# Designing a minibinder for a family 2 glycosyltransferase

The target is a glycosyltransferase family 2 protein from Phocaeicola coprocola.

Target sequence: MKLSIIVPMCNSEKYIRTCLDSLVKQDLCIDDYEIIIINYGSSDNSEEIVKEYMKQYPQILLYSQENGGQSKARNKGISLARGQYVCLVHSPYN

Starting binder sequence: MTEEDKRILNRDLSRAMPRVVKTIKEDKTPDPPEPVLKPFAIVPIPGTDGALEVALYKMPPGFNQ

Folding the sequences together gives this model.
């Protein structure tokens, strides 16, 4: 496992499909990367969209938890990561 | 994340990922002996004026195995 991509997700139904479409098209073998989606308290269709993608893309993993904020979700994703490299989006001011 | 941050993540994460993958493939540094809390590389997400970044961390061998 080379790369773990950590994606915290909350109420992202408008955006998550486009995000996943981009993430599943990496120049890496499917066994060399994983996409770890941390759903933290979505009340929209975000989780269902991710589950739809998981049927076709086995590199996508989904974990759901209550909304404790983005930092807690990010930390959960890091604790689950198996990659030599871990990749996440963050604000440099927090 | 704000609604703007979610929109930018969807659009612009794909623009950052090729540089992330290239960085991984070109990395010649030794494996760290322990988990490092600072990023190995930072890839700014275009259009955010540095408000959002993709942080890339390199992990020790056997981390979470």
């Amino acid at each position: 496992m080379k790369l773990s991509i950590i994606v915290p997700m909350c109420n992202s139904e408008k955006y998550i499909r486009t995000c996943l479409d981009s993430l599943v098209k990496q120049d890496l073998c499917i066994d060399d990367y994983e996409i770890i989606i941390i759903n933290y308290g979505s009340s929209d269709n975000s989780e269902e969209i991710v589950k739809e993608y998981m049927k076709q893309y086995p590199q996508i993993l989904l974990y759901s938890q209550e909304n404790g904020g983005q930092s807690k979700a990010r930390n959960k994703g890091i604790s689950l990561a198996r990659g030599q490299y871990v990749c996440l989006v963050h604000s440099p001011y927090n | 994340m704000t609604e703007e941050d979610k929109r930018i993540l969807n659009r612009d994460l794909s623009r950052a990922m090729p540089r992330v993958v290239k960085t991984i493939k070109e990395d010649k540094t030794p494996d760290p002996p322990e988990p490092v809390l600072k990023p190995f590389a930072i890839v700014p997400i275009p259009g955010t004026d540095g408000a959002l970044e993709v942080a890339l961390y390199k992990m020790p061998p056997g981390f979470n195995q």

All structures and outcomes here are computed predictions, and none has been checked by experiment.

## Around target Y85 and the neighbouring loop

Problem: Describe the change in predicted affinity resulting from the binder edits I24F/I42L/K58S.

Solution: Predicted affinity falls sharply, and the variant cannot be placed reliably on the target. In the starting design, which remains the parent, helix residue I24 rests against target L3 and Y85, strand residue K58 also meets Y85, and I42 makes no lasting contact. A bulky ring on one side of that tyrosine and a short serine on the other may spoil the fit.

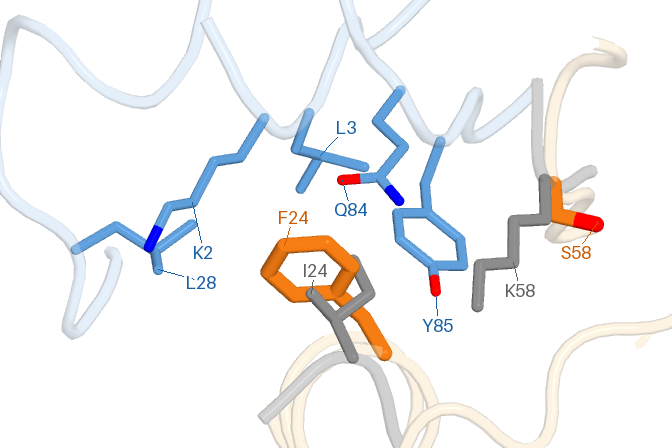
Binder edits I24F and K58S near target L3, L28 and Y85, with old side chains gray, new ones orange and target residues blue. Each close-up shows one of several predicted models, with close polar atoms joined by dashes; the discussion ignores those that don't recur across predictions.

Problem: Is I45L/F63Y expected to increase the affinity of the binder for the target?

Solution: Yes, an increase is expected, and this variant becomes the parent. Both edits lie in binder loops. I45 only grazes target V89, whereas L45 settles against target Y15. F63 brushes target I78 and A81, whereas Y63 packs against A81 and hydrogen-bonds to the backbone of A81 and G83. The added hydroxyl plausibly anchors the ring, though either edit could supply the gain.

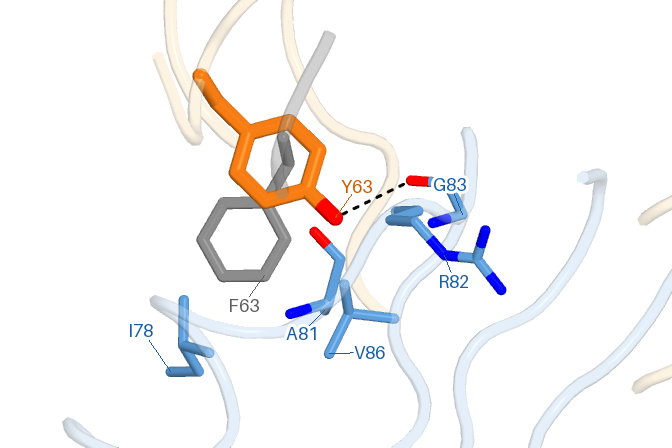
F63Y beside target I78, A81 and G83, with the old binder overlaid on the new pose.

Problem: Would you expect K25N/D27I/Y63F to destabilise the binder–target complex?

Solution: Yes, the complex is likely much less stable, and no trustworthy pose emerges. In the parent, binder K25 forms a salt bridge with target D27 and hydrogen-bonds to its backbone, while the binder's own D27 hydrogen-bonds to target Y85. These edits remove the lysine's charge, the aspartate's carboxylate and the Y63 hydroxyl, so several polar anchors probably fail together.

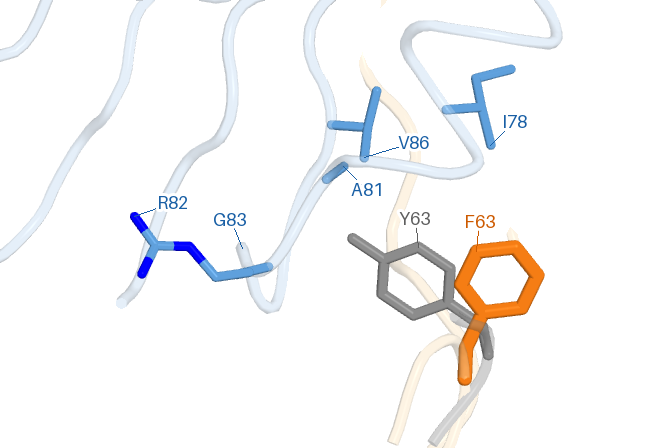
Y63F near target A81, R82 and G83.

## The strand pairing and the helix beside it

Problem: Does K25E/L56N make the binder–target association less stable?

Solution: Yes, association is predicted to become far less stable, with no dependable pose. Glutamate at binder position 25 would face the like charge of target D27. L56, in the binder strand that pairs with the target, lies against target Y85 and C87, a largely nonpolar patch that asparagine would probably suit poorly.

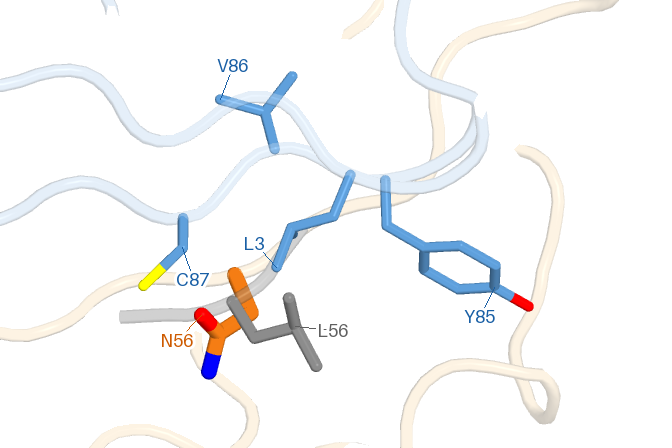
L56N near target L3, Y85 and C87.

Problem: Indicate whether M17N/E53Q/N64F raises, lowers, or preserves binding to the target.

Solution: It greatly lowers predicted binding and leaves the pose uncertain. The parent's M17 reaches from the helix to target I5, L23, Q26 and C87, a mostly hydrophobic group that short, polar asparagine seems ill suited to cover. Phenylalanine may also disrupt the hydrogen bond from binder N64 to the target A81 backbone. E53 pairs with target H90 through its backbone, which glutamine could in principle still do.

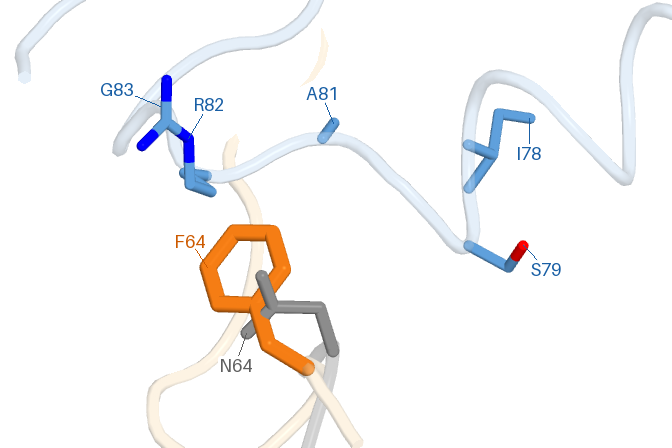
N64F near target I78, S79 and A81.

Problem: Describe the change in predicted affinity resulting from L45I/L52F/M59E.

Solution: Predicted affinity drops steeply. I45 gives up the contact with target Y15. In the binder strand, L52 touches target Y15, V89 and H90, but F52 sits against P92 and Y93 instead. E59 keeps its backbone bond to target Q84 but loses methionine's packing on Q84 and V86. Strand pairing alone seems unable to make up for the displaced nonpolar contacts.

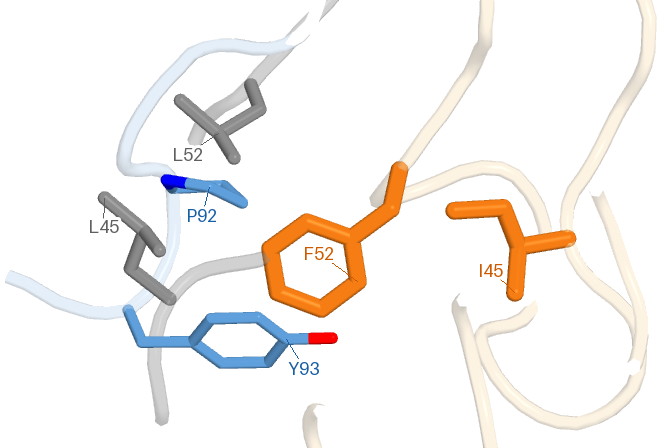
L52F and L45I with target P92 and Y93, the old binder overlaid on the new pose.

## The binder's first helix and nearby loops

Problem: Is M1I/L13M expected to increase the affinity of the binder for the target?

Solution: No; a large decrease is expected. L13 lies against C19 and S22 of a target helix, while the longer M13 meets target strand residues C87, L88 and V89. Binder residue 1 moves from target Y15 to Q70, binder L45 and L52 also leave Y15, and binder S14 loses a hydrogen bond to target S22. Such widespread changes suggest that the binder sits differently.

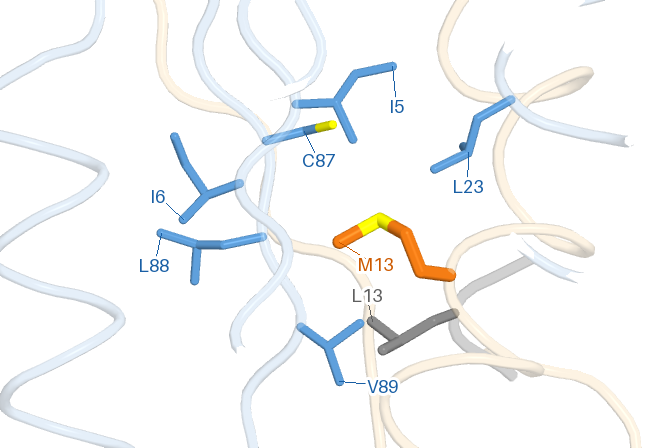
L13M near target C87, L88 and V89, with the old binder superimposed on the new pose.

Problem: Would you expect D5E/L45I/A51S to destabilise the binder–target complex?

Solution: Yes, the complex is likely destabilised. Binder position 5 has no stable contact either way, and position 51 only skims the target around S91 and P92. Isoleucine at 45 again misses target Y15, and binder N10 and L13 lose hold of target S22. Leucine, which branches farther from the backbone, may reach the tyrosine more easily.

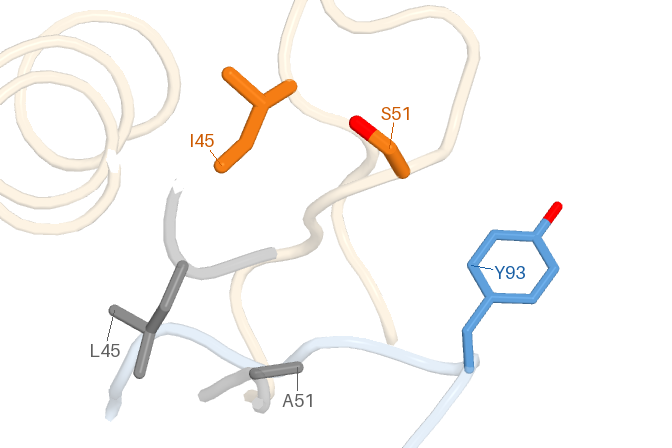
A51S and L45I with target Y93, the old binder overlaid on the new pose.

Problem: Does V21N/D27I/K58M make the binder–target association less stable?

Solution: Yes, the modelled association is much less stable, and no reliable pose is found. Helix residue V21 fits against target Q26 and L28, where a polar amide may be unwelcome. Binder D27 and K58 both contact target Y85, and isoleucine cannot replace the aspartate's side-chain hydrogen bonding. Any of the three edits could be responsible.

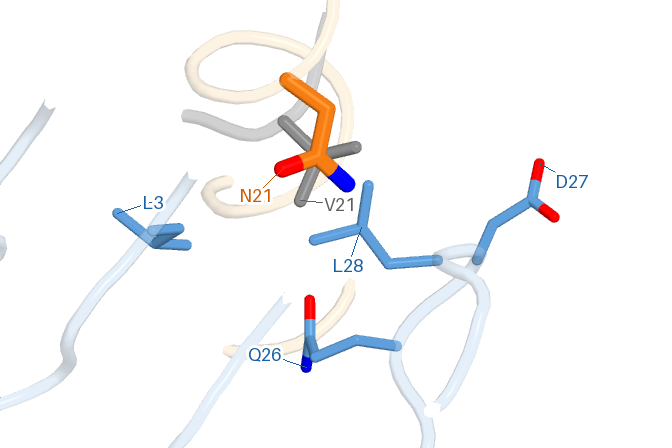
V21N near target Q26, D27 and L28.

## Facing target S22

Problem: Indicate whether L13I/M17L raises, lowers, or preserves binding to the target.

Solution: It lowers predicted binding. I13 keeps leucine's contacts with target C19 and S22. L17, however, meets only target S22 and L23, giving up methionine's reach to I5, Q26 and C87, and binder S14 loses its hydrogen bond to S22. Both edits stay hydrophobic, so length and shape probably matter here.

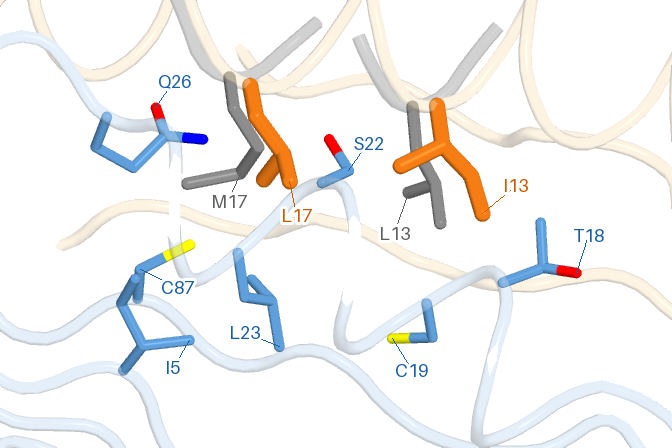
M17L and L13I among target I5, C19, S22, L23, Q26 and C87.

Problem: Describe the change in predicted affinity resulting from N10L/S14D/K28Q.

Solution: Predicted affinity rises sharply, and this variant becomes the parent. L10 trades asparagine's hydrogen bond to target S22 for packing against D21 and S22. One helical turn along, D14 keeps serine's hydrogen bond to S22 and adds a salt bridge to target K25. Binder position 28 stays off the interface. The new packing and charge pair probably outweigh the contacts lost between binder M17 and target C87 and between binder L52 and target H90.

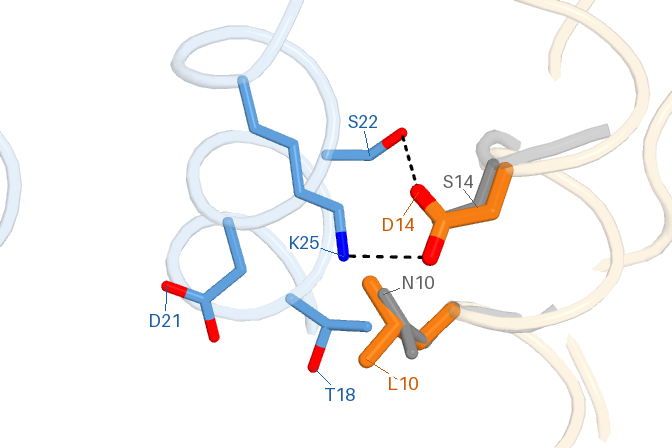
N10L and S14D facing target T18, D21, S22 and K25.

## The margins of the interface

Problem: Is E4K/P33K expected to increase the affinity of the binder for the target?

Solution: No; essentially no change is expected, and the parent is kept. Binder position 4 in the helix and position 33 in a loop have no persistent target contact before or after, which may be why the added positive charge is tolerated.

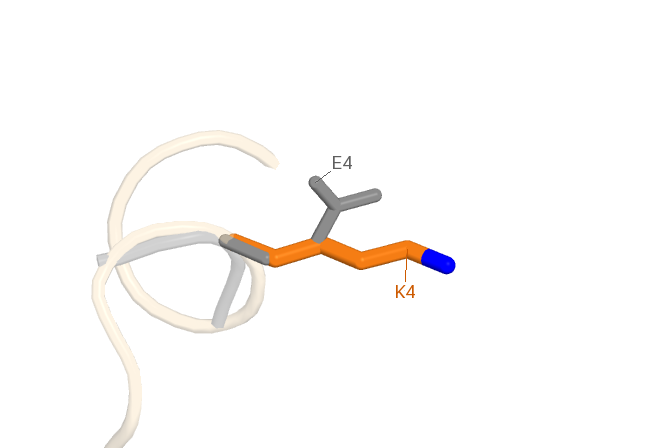
E4K, with no target residue close enough to be drawn.

Problem: Would you expect T29S/P39F/A51S to destabilise the binder–target complex?

Solution: No, the complex is likely stabilised, and this variant becomes the parent. Binder positions 29 and 39 stay clear of the target, and S51, like alanine, only brushes target H90, S91 and P92. The contacts do not explain the gain.

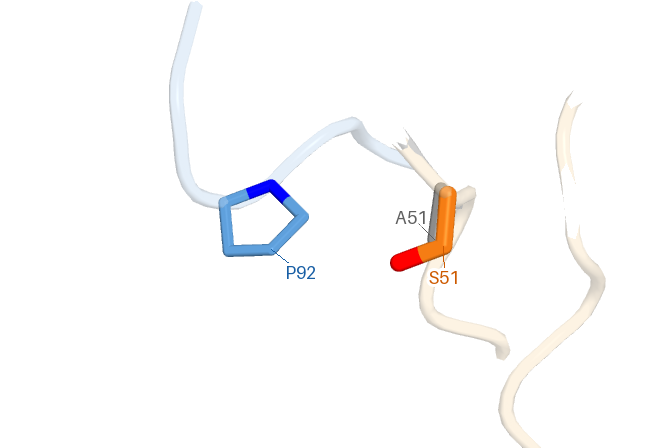
A51S beside target P92.

## Along the helix and into the binder's tail

Problem: Does D14F/A55V make the binder–target association less stable?

Solution: Yes, association is predicted to be far less stable. F14 lies against target S22 and K25 but offers neither the hydrogen bond nor the salt bridge, and binder L10 comes away from target D21 and S22. V55 keeps the strand's backbone bond to target L88. The lost polar contacts are a likely cause, though valine's bulk may contribute.

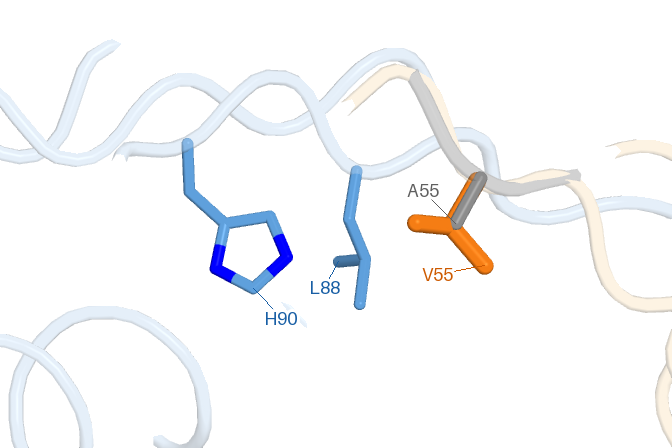
A55V near target L88 and H90.

Problem: Indicate whether L9F/D14S/K25L raises, lowers, or preserves binding to the target.

Solution: It lowers predicted binding substantially. F9 extends leucine's contact with target T18 to Y15 and C19. However, S14 keeps only a backbone hydrogen bond to target S22, and L25 no longer engages target D27. The wider aromatic contact apparently cannot repay the loss of both salt bridges.

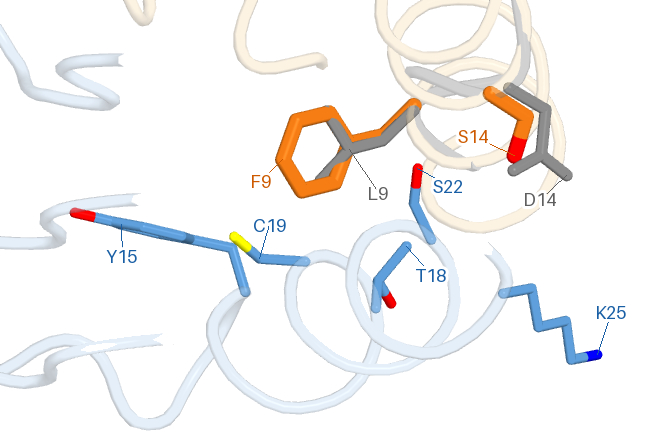
L9F and D14S near target Y15, T18, C19, S22 and K25.

Problem: Describe the change in predicted affinity resulting from D14S/S51A.

Solution: Predicted affinity falls. S14 only just reaches target S22 and has no charge to pair with target K25. A51 grazes the same target residues as serine. The missing salt bridge is the clearest explanation, but A51S belonged to an earlier favorable variant, so undoing it may also cost something.

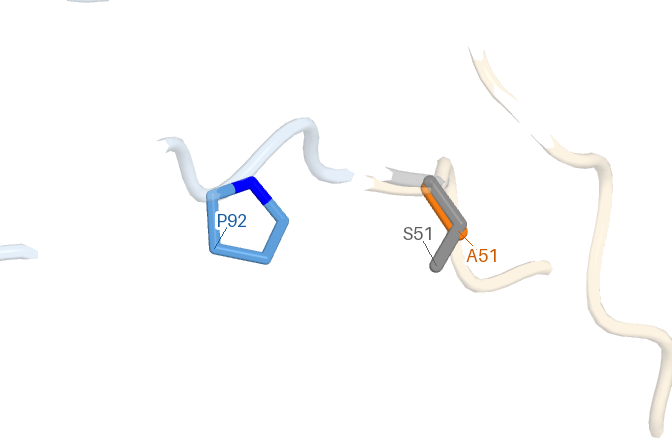
S51A beside target P92.

Problem: Is D14L/M17S/M59Y expected to increase the affinity of the binder for the target?

Solution: No; a large decrease is expected. L14 forfeits the polar links to target S22 and K25, and small S17 loses methionine's packing on target L23 and Q26. Binder L9 and L10 also lose their contacts. Y59 keeps the backbone bond to target Q84 and lies against I78 and V86, but this seems too little to offset a loosened helix.

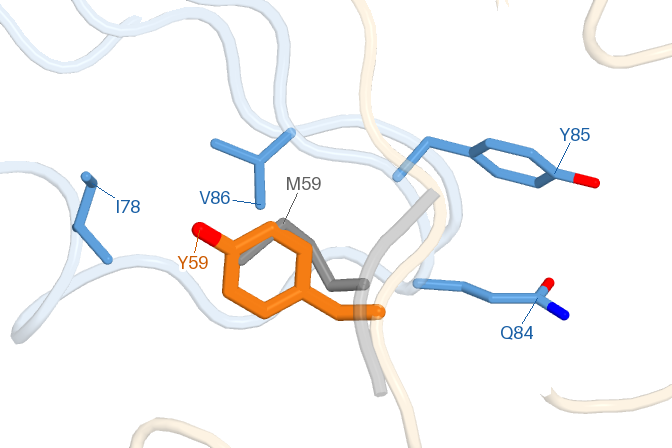
M59Y near target I78, Q84, Y85 and V86.

Problem: Would you expect L13I/K25N/Y63K to destabilise the binder–target complex?

Solution: Yes, the complex is likely destabilised. I13 again keeps its contacts, but N25 no longer holds target D27. K63 only skims target A81, losing tyrosine's packing on I78 and V86 and its hydrogen bonds to the A81 and G83 backbone. Binder N64 also lets go of A81. Weaker anchoring of both helix and tail probably accounts for the decline.

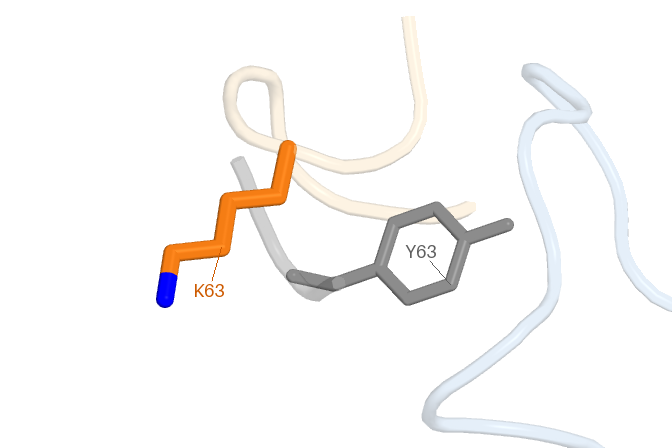
Y63K, with the old binder overlaid on the new pose and no target residue near enough to be drawn.

## What this target wants from a binder

The best design carries N10L/S14D/K28Q/T29S/P39F/I45L/A51S/F63Y. It is predicted to bind far better than the starting design, and its interface is modelled with confidence.

Final binder sequence: MTEEDKRILLRDLDRAMPRVVKTIKEDQSPDPPEPVLKFFAIVPLPGTDGSLEVALYKMPPGYNQ

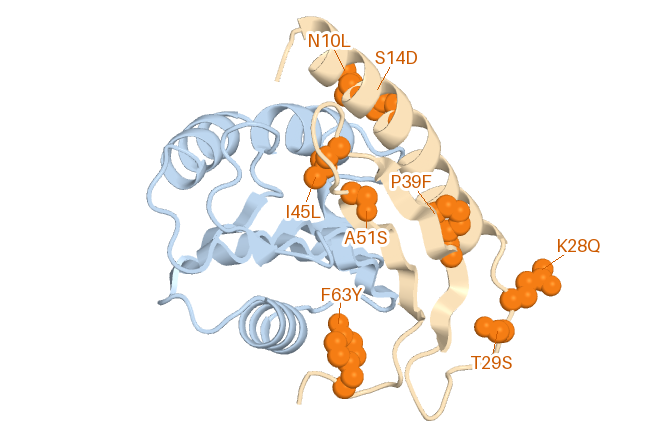
The whole final complex, with the target pale blue, the binder pale orange and side chains that differ from the start shown as orange spheres.

Because the edits come in groups, single-position preferences are inferences. Along the binder helix, the predictions favor a nonpolar face: L10 and L13 against the target helix around S22, a long methionine at 17 against target L23 and Q26, and V21 and I24 near target L28, L3 and Y85. They also favor two complementary charges, binder D14 for target K25 and binder K25 for target D27.

Binder residues 53, 55, 57 and 59 pair through their backbone with target H90, L88, V86 and Q84. Around this pairing, the predictions favor leucines at 45 and 52 for target Y15, binder D27, L56 and K58 around target Y85, and methionine at 59. In the tail, they favor Y63, with a ring for packing and a hydroxyl suited to the target loop's backbone, alongside N64.

The predictions argue against removing or reversing the paired charges, putting polar residues at 17, 21 or 56, and assuming that hydrophobic side chains are interchangeable at 13, 17, 24, 45 or 52. Binder positions 4 and 33, away from the target, appear to tolerate change.